# Nanobody substitutions against 50S ribosomal protein L7ae

The target is 50S ribosomal protein L7ae: MNKILSILGLCMKAGLLSAGDASAENAIKSQNAKLVIVADDASANTKKKFYNSCEFYKVKIVYYGNKEELGKAVGKAERSVMAVCDDGFTKKLEGLLEA

The starting nanobody, numbered sequentially rather than by an antibody scheme: QWQLVESGGGLVQAGGSLRLSCTASGFTFSRYRMGWYRQTAGNEREWVAFINTGGTTNYADSVKGRFTISRDNAKNTVYLQMNSLKPEDTAVYYCAALSALTPFFTPRGGYWGQGTPVTVSS

In silico complex, binder last:
């Protein structure tokens, strides 16, 4: 059982997840993003772009999983990046990612 | 306390193969993402290959198709199989253990081994 992926799916169902490069970028710039998750197999350019953006806008960034499983968890095709836009879901995910 | 020990380096002719190993102790190996990096004199370490806890891999463009990273959690060991070696692969190779907060493309952060030298002659 993968708790992180299940929680991302619940976050998507609640309308509190911005899944995709463009959606995550908009969430970061608008200060809606509370946690950014980047797939470990995302391109070097994508990782660098979101690392820099999250540093500038003071948003926490973590690296997890792969594009295929992240997309599947939220009912979409492959996803390199997603932004969690809720403090409650963020706290839960941080605990699991940092454990 | 935490240790990463690289081995398997040496001198090899261009076109040859080597298998590097990195054995971990003092921490829960299966919970860490692992990377291989290399360094030539006077330069910063550069990222070579990466494997996460679920087995997802990624490679620098310069080694893609020639190098394979793998891990054996039962042995607390990460491997780098290096095929079709070129003189420009000559470097000291390091393994590193990385948290979810550490981007694998930067040589900063994480826990590092002492390195194993690899020389590829023409």
């Amino acid at each position: 059982m993968n708790k992180i992926l299940s929680i991302l799916g619940l976050c998507m169902k609640a309308g509190l997840l911005s899944a995709g490069d463009a959606s995550a970028e908009n969430a970061i710039k608008s200060q809606n993003a509370k946690l950014v998750i980047v797939a470990d197999d995302a391109s070097a350019n994508t990782k660098k772009k979101f690392y820099n953006s999250c540093e500038f806008y003071k948003v926490k960034i973590v690296y997890y999983g792969n594009k295929e499983e992240l997309g599947k968890a939220v009912g979409k095709a492959e996803r390199s990046v997603m932004a969690v836009c809720d403090d409650g879901f963020t706290k839960k995910l941080e605990g699991l990612l940092e454990a | 306390q935490w240790q990463l020990v690289e081995s398997g380096g040496g001198l090899v002719q261009a076109g040859g193969s080597l298998r590097l190993s990195c054995t971990a102790s003092g921490f829960t190996f299966s919970r860490y993402r692992m990377g291989w990096y290399r360094q030539t004199a006077g330069n910063e370490r550069e990222w070579v290959a990466f494997i996460n806890t679920g087995g997802t891999t990624n490679y620098a463009d310069s080694v893609k198709g020639r190098f394979t990273i793998s891990r054996d959690n039962a042995k607390n060991t990460v491997y780098l199989q290096m095929n079709s070696l070129k003189p420009e692969d000559t470097a000291v190779y390091y393994c590193a253990a990385l948290s979810a907060l550490t981007p694998f493309f930067t040589p900063r952060g994480g826990y590092w081994g002492q390195g194993t030298p690899v020389t590829v002659s023409s």

All structures and outcomes here are computed predictions, untested by experiment.

## Thr56→Asn

Thr56, in the binder's CDR2, rests against target Asp41 and Asn66 and hydrogen-bonds to the latter. The predicted effect of Thr56→Asn on binding is neutral, so threonine stays. Asn56 keeps only the Asp41 contact. Binder Asn52 loses its hydrogen bonds, while new contacts elsewhere, including a bond from binder Asn58 to target Lys47, may compensate.

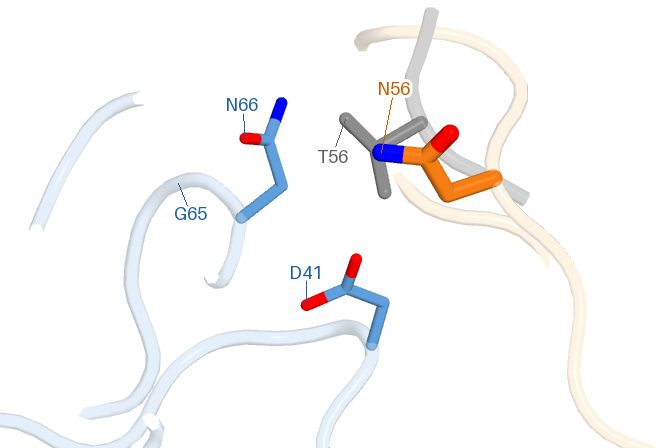
Thr56→Asn, with the old side chain gray, the new one orange, and target Asp41, Gly65 and Asn66 blue. Each close-up shows one of several predicted models, with close polar atoms joined by dashes; the description keeps to bonds found in a majority of the models.

## Arg33→Val

Arg33 in CDR1 forms a salt bridge with target Asp40. Predicted binding after Arg33→Val is far worse than that of the starting design. The mutant cannot be placed reliably on the target, so we have no contacts to read, but a short, uncharged valine cannot replace the salt bridge. Arginine stays.

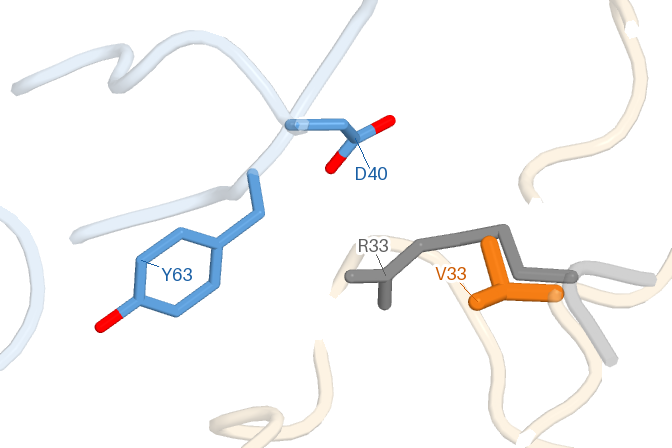
Arg33→Val, with target Asp40 and Tyr63.

## Asn52→Asp

Asn52 in CDR2 lies against target Asp40, hydrogen-bonding to it and to the Gly65 backbone. What Asn52→Asp produces in the prediction is weaker binding, and asparagine is kept. Again the bound arrangement is uncertain. Presumably the trouble is trading a hydrogen-bond donor for a negative charge right beside Asp40.

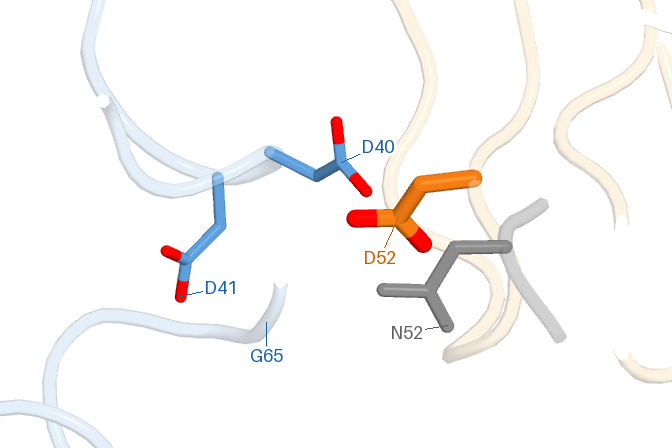
Asn52→Asp, with target Asp40, Asp41 and Gly65.

## Ala100→Val

Ala100 in CDR3 makes a backbone-to-backbone hydrogen bond with Tyr63, on a target strand. In modelled binding, the Ala100→Val mutant is improved, and it becomes the best design so far. Valine keeps that bond and reaches target Val62 and Leu97, probably covering nonpolar surface that alanine leaves open.

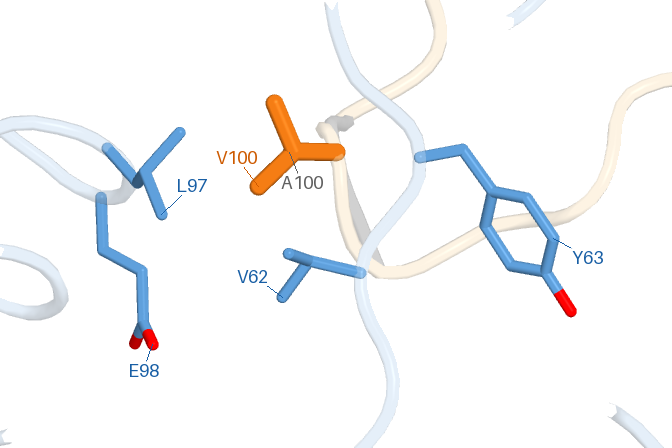
Ala100→Val beside target Val62, Tyr63 and Leu97.

## Thr56→Asp

Back in CDR2, Thr56 touches the target loop residues Asp41 and Asn66. Given Thr56→Asp, we would expect diminished binding relative to the Val100 design, so threonine remains. Aspartate preserves the hydrogen bond to Asn66 but loses contact with Asp41. Since the similarly shaped asparagine is tolerated, the likely cost is negative charge near an acidic loop.

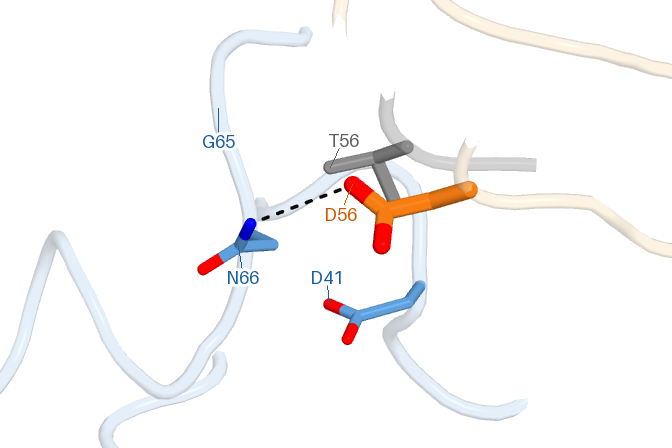
Thr56→Asp beside target Asp41, Gly65 and Asn66.

## Val100→Leu

The binder's Val100 sits against both Val62 and Leu97 of the target. Computed binding after Val100→Leu is far worse than that of the best design so far. Leucine holds the backbone bond and the Leu97 contact but loses Val62. Its longer side chain, branching farther from the backbone, seems a poor fit, and valine stays.

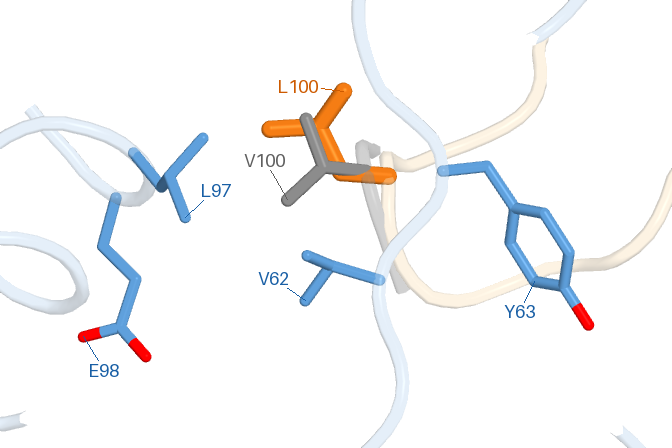
Val100→Leu beside target Val62, Tyr63 and Leu97.

## Val100→Ile

Isoleucine adds one carbon to Val100 where it meets target Val62 and Leu97. The predicted effect on binding is detrimental, so the substitution is dropped. Ile100 touches the same residues and keeps the bond to Tyr63, so the contacts do not explain the loss. The extra bulk may simply be awkward here.

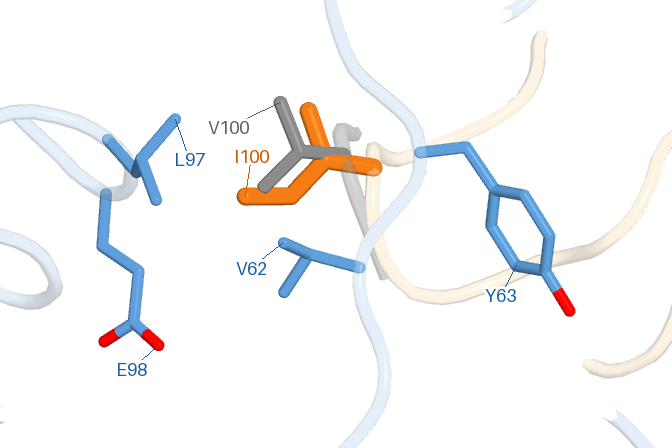
Val100→Ile beside target Val62, Tyr63 and Leu97.

## Leu101→Arg

Leu101 in CDR3 leans on Glu98, in a target helix. What Leu101→Arg produces is essentially unaltered predicted binding, and it is not carried forward. Arginine touches target Val62 and forms salt bridges with Glu94 and Glu98. Those pairings may only just repay the cost of desolvating the charges and ordering a flexible side chain.

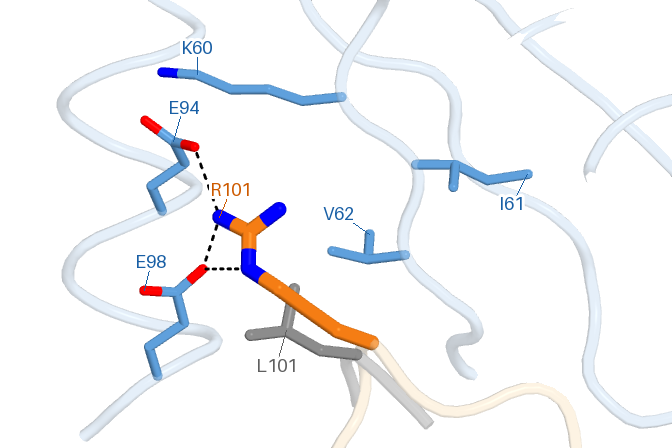
Leu101→Arg beside target Val62, Glu94 and Glu98.

## Phe104→Pro

Phe104 in CDR3 lies against Lys47, on a target helix. In predicted binding, the Phe104→Pro mutant is about unchanged, and the best design so far stands. Proline also touches Lys47, which suggests that the aromatic ring offers little that a smaller residue cannot.

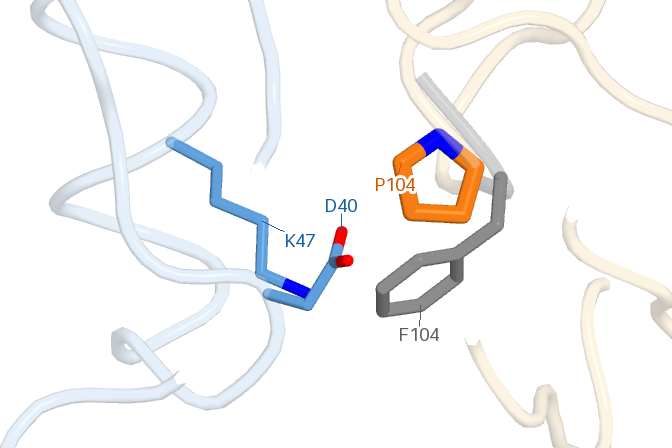
Phe104→Pro beside target Asp40 and Lys47.

## Leu101→Tyr

The binder's Leu101 contacts only Glu98 on the target. Given Leu101→Tyr, binding is expected to improve, and tyrosine joins Val100 in the best design so far. Tyr101 spreads across target Lys60, Val62 and Glu98 and hydrogen-bonds to Glu98. This combination apparently outweighs the loss of a bond from binder Arg31 to the backbone of target Ala99.

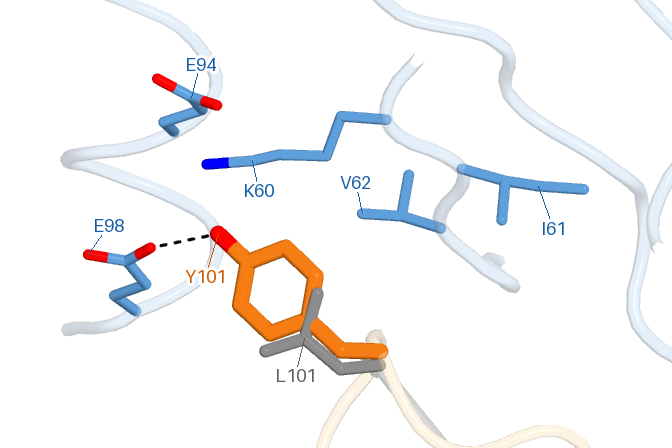
Leu101→Tyr beside target Lys60, Val62 and Glu98.

## Phe50→Arg

Phe50 in CDR2 rests on target Asp40. The computed effect of Phe50→Arg on binding is strongly detrimental, so phenylalanine stays. Arginine still touches Asp40 and bonds to its backbone, but brings positive charge close to target Lys47. Binder Asn52 and Thr56 also lose their bonds to target Gly65 and Asn66. Repulsion and a disturbed CDR2 probably outweigh the contacts gained elsewhere.

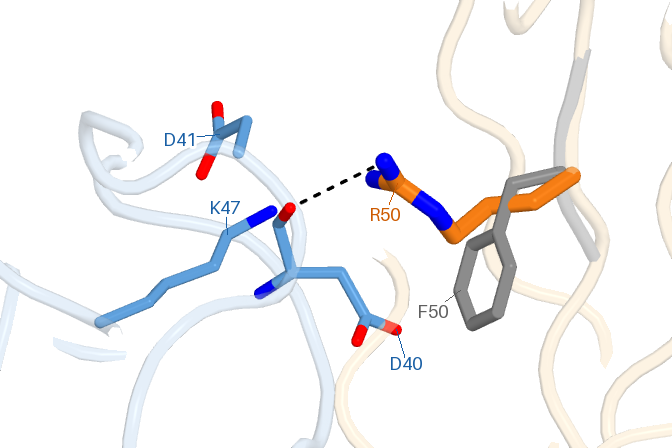
Phe50→Arg, with the old binder laid onto the new pose, beside target Asp40, Asp41 and Lys47.

## Val100→Thr

Threonine swaps a methyl for a hydroxyl where binder Val100 meets target Val62 and Leu97. Predicted binding after Val100→Thr is worse than that of the best design so far, which keeps valine. Thr100 adds a hydrogen bond to the target's Tyr63 backbone but loses both nonpolar contacts. With shape nearly conserved, hydrophobicity appears to matter more than the extra bond.

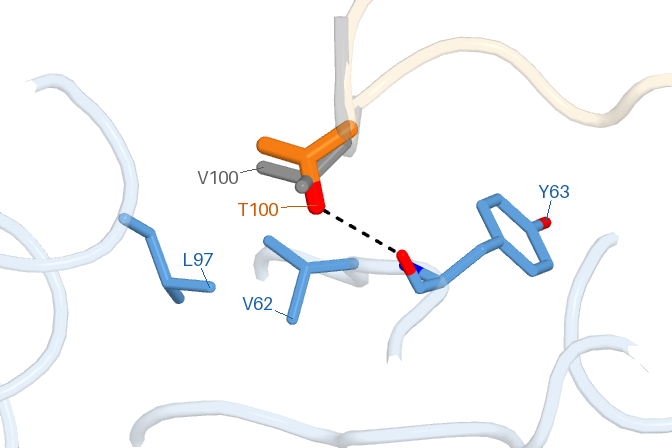
Val100→Thr beside target Val62, Tyr63 and Leu97.

## Asn58→Tyr

Asn58 in CDR2 hydrogen-bonds to the backbone of target Asp40. What Asn58→Tyr yields is much the same modelled binding, so asparagine remains. Tyrosine lies along target Asp41 and Ser43 and bonds to the Ala44 backbone instead, which looks like an even trade.

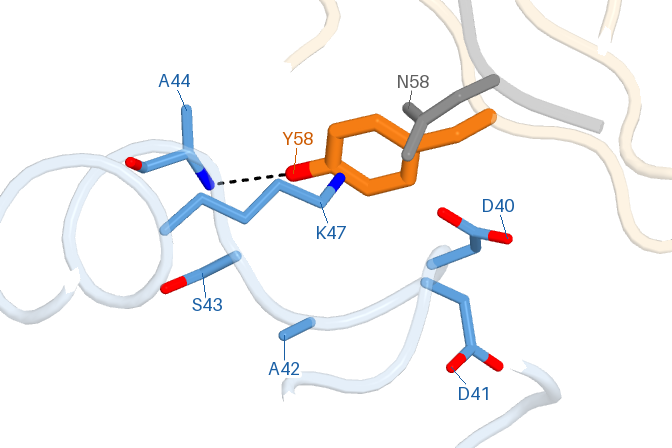
Asn58→Tyr beside target Asp40, Asp41, Ser43 and Ala44.

## Phe104→Leu

Leucine replaces the binder's Phe104 ring, which leans on target Lys47. As for predicted binding, this mutant is essentially unchanged and is not kept. Leu104 only grazes Lys47. Binder Asn58 loses its bond to the target, while binder Arg31 and Arg33 gain contacts. Nonpolar contact with Lys47 again seems to count for little at this position.

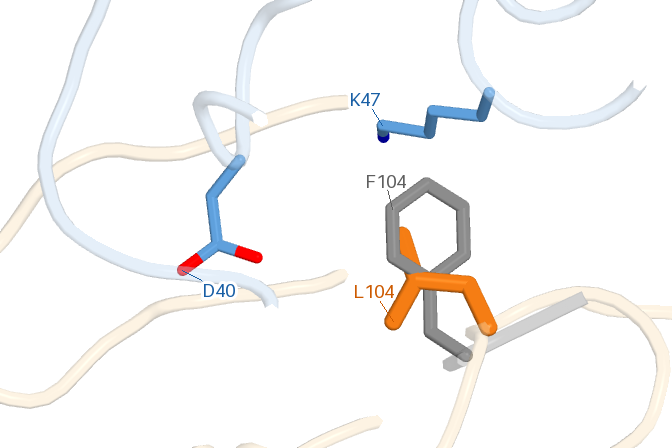
Phe104→Leu beside target Asp40 and Lys47.

## Tyr101→Phe

The binder's Tyr101 covers target Lys60, Val62 and Glu98 and hydrogen-bonds to Glu98. Given Tyr101→Phe, we would expect greatly diminished binding, so tyrosine stays. Phenylalanine touches the same residues without the hydrogen bond. Because only the hydroxyl is removed, its bond to Glu98 is probably central to what tyrosine contributes.

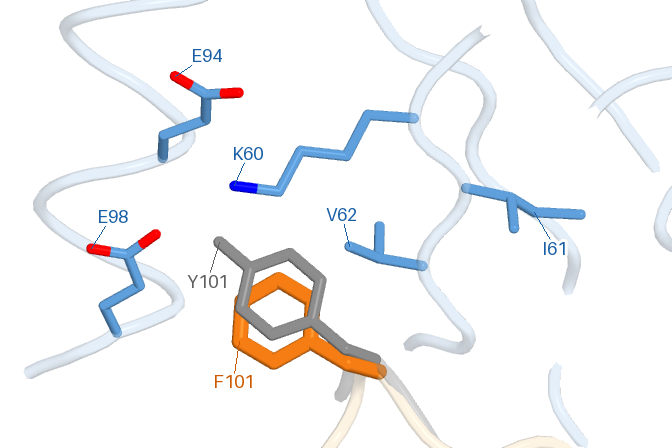
Tyr101→Phe beside target Lys60, Val62 and Glu98.

## Phe104→Gln

Glutamine puts an amide where binder Phe104 meets target Lys47. The predicted effect on binding is strongly favorable, making this the best design so far. Gln104 hydrogen-bonds to both Lys47 and the backbone of target Asp40. It likely satisfies polar groups that the side chains of phenylalanine, proline and leucine cannot, which would explain why those three perform alike.

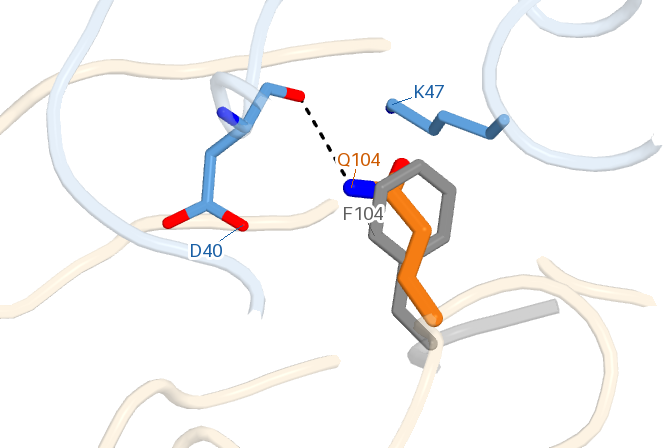
Phe104→Gln beside target Asp40 and Lys47.

## Tyr101→Met

With Gln104 in place, binder Tyr101 still spans target Lys60, Val62 and Glu98. Modelled binding after Tyr101→Met is worse than that of the best design so far, and tyrosine is retained. Methionine touches only Lys60, presumably suffering from the loss of both the broad ring and the bond to Glu98.

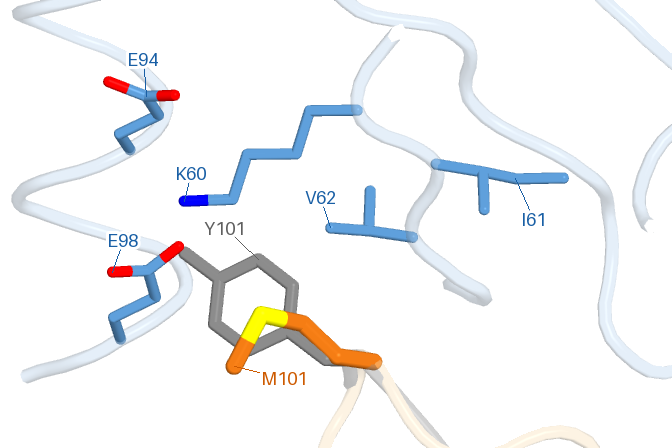
Tyr101→Met beside target Lys60, Val62 and Glu98.

## Ala100→Val/Leu101→Tyr/Phe104→Gln

The best design overall carries these three CDR3 substitutions and is predicted to bind far better than the starting nanobody, with a confidently modelled interface.

Its sequence: QWQLVESGGGLVQAGGSLRLSCTASGFTFSRYRMGWYRQTAGNEREWVAFINTGGTTNYADSVKGRFTISRDNAKNTVYLQMNSLKPEDTAVYYCAALSVYTPQFTPRGGYWGQGTPVTVSS

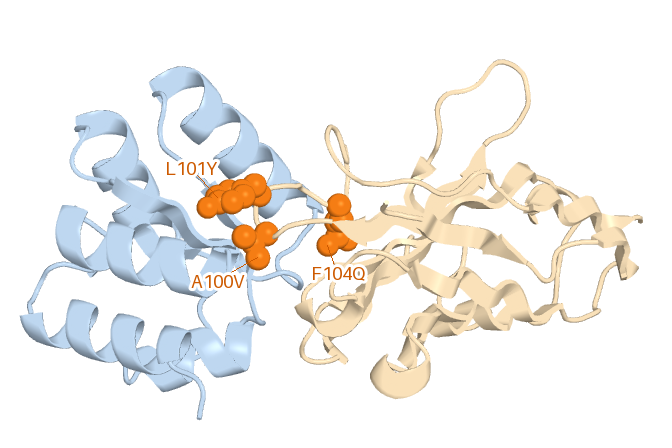
The whole complex, with the target pale blue, the binder pale orange, and the side chains of Ala100→Val/Leu101→Tyr/Phe104→Gln as orange spheres.

## What the target wants from a binder

The predictions favor a binder that surrounds target Asp40, with a salt bridge from Arg33, a hydrogen bond from Asn52 and the ring of Phe50 alongside. At binder position 104 they favor glutamine, which links the Asp40 backbone to target Lys47, over the nonpolar residues tried.

Along the target's strand, they favor a small, branched, nonpolar residue at binder position 100: valine outranks alanine, leucine, isoleucine and threonine. At 101 they favor tyrosine, with its ring over target Lys60 and Val62 and its hydroxyl available to Glu98. Binder Pro103, Phe105 and Thr106 gather around target Tyr51, though no mutant tests their importance.

The predictions argue against removing the binder's Arg33 or the Tyr101 hydroxyl, against aspartate at 52 or 56 beside the target's acidic loop, and against arginine at 50 near target Lys47. Extra contacts alone are no guarantee, since arginine at 101 and tyrosine at 58 both touch more of the target with no predicted gain.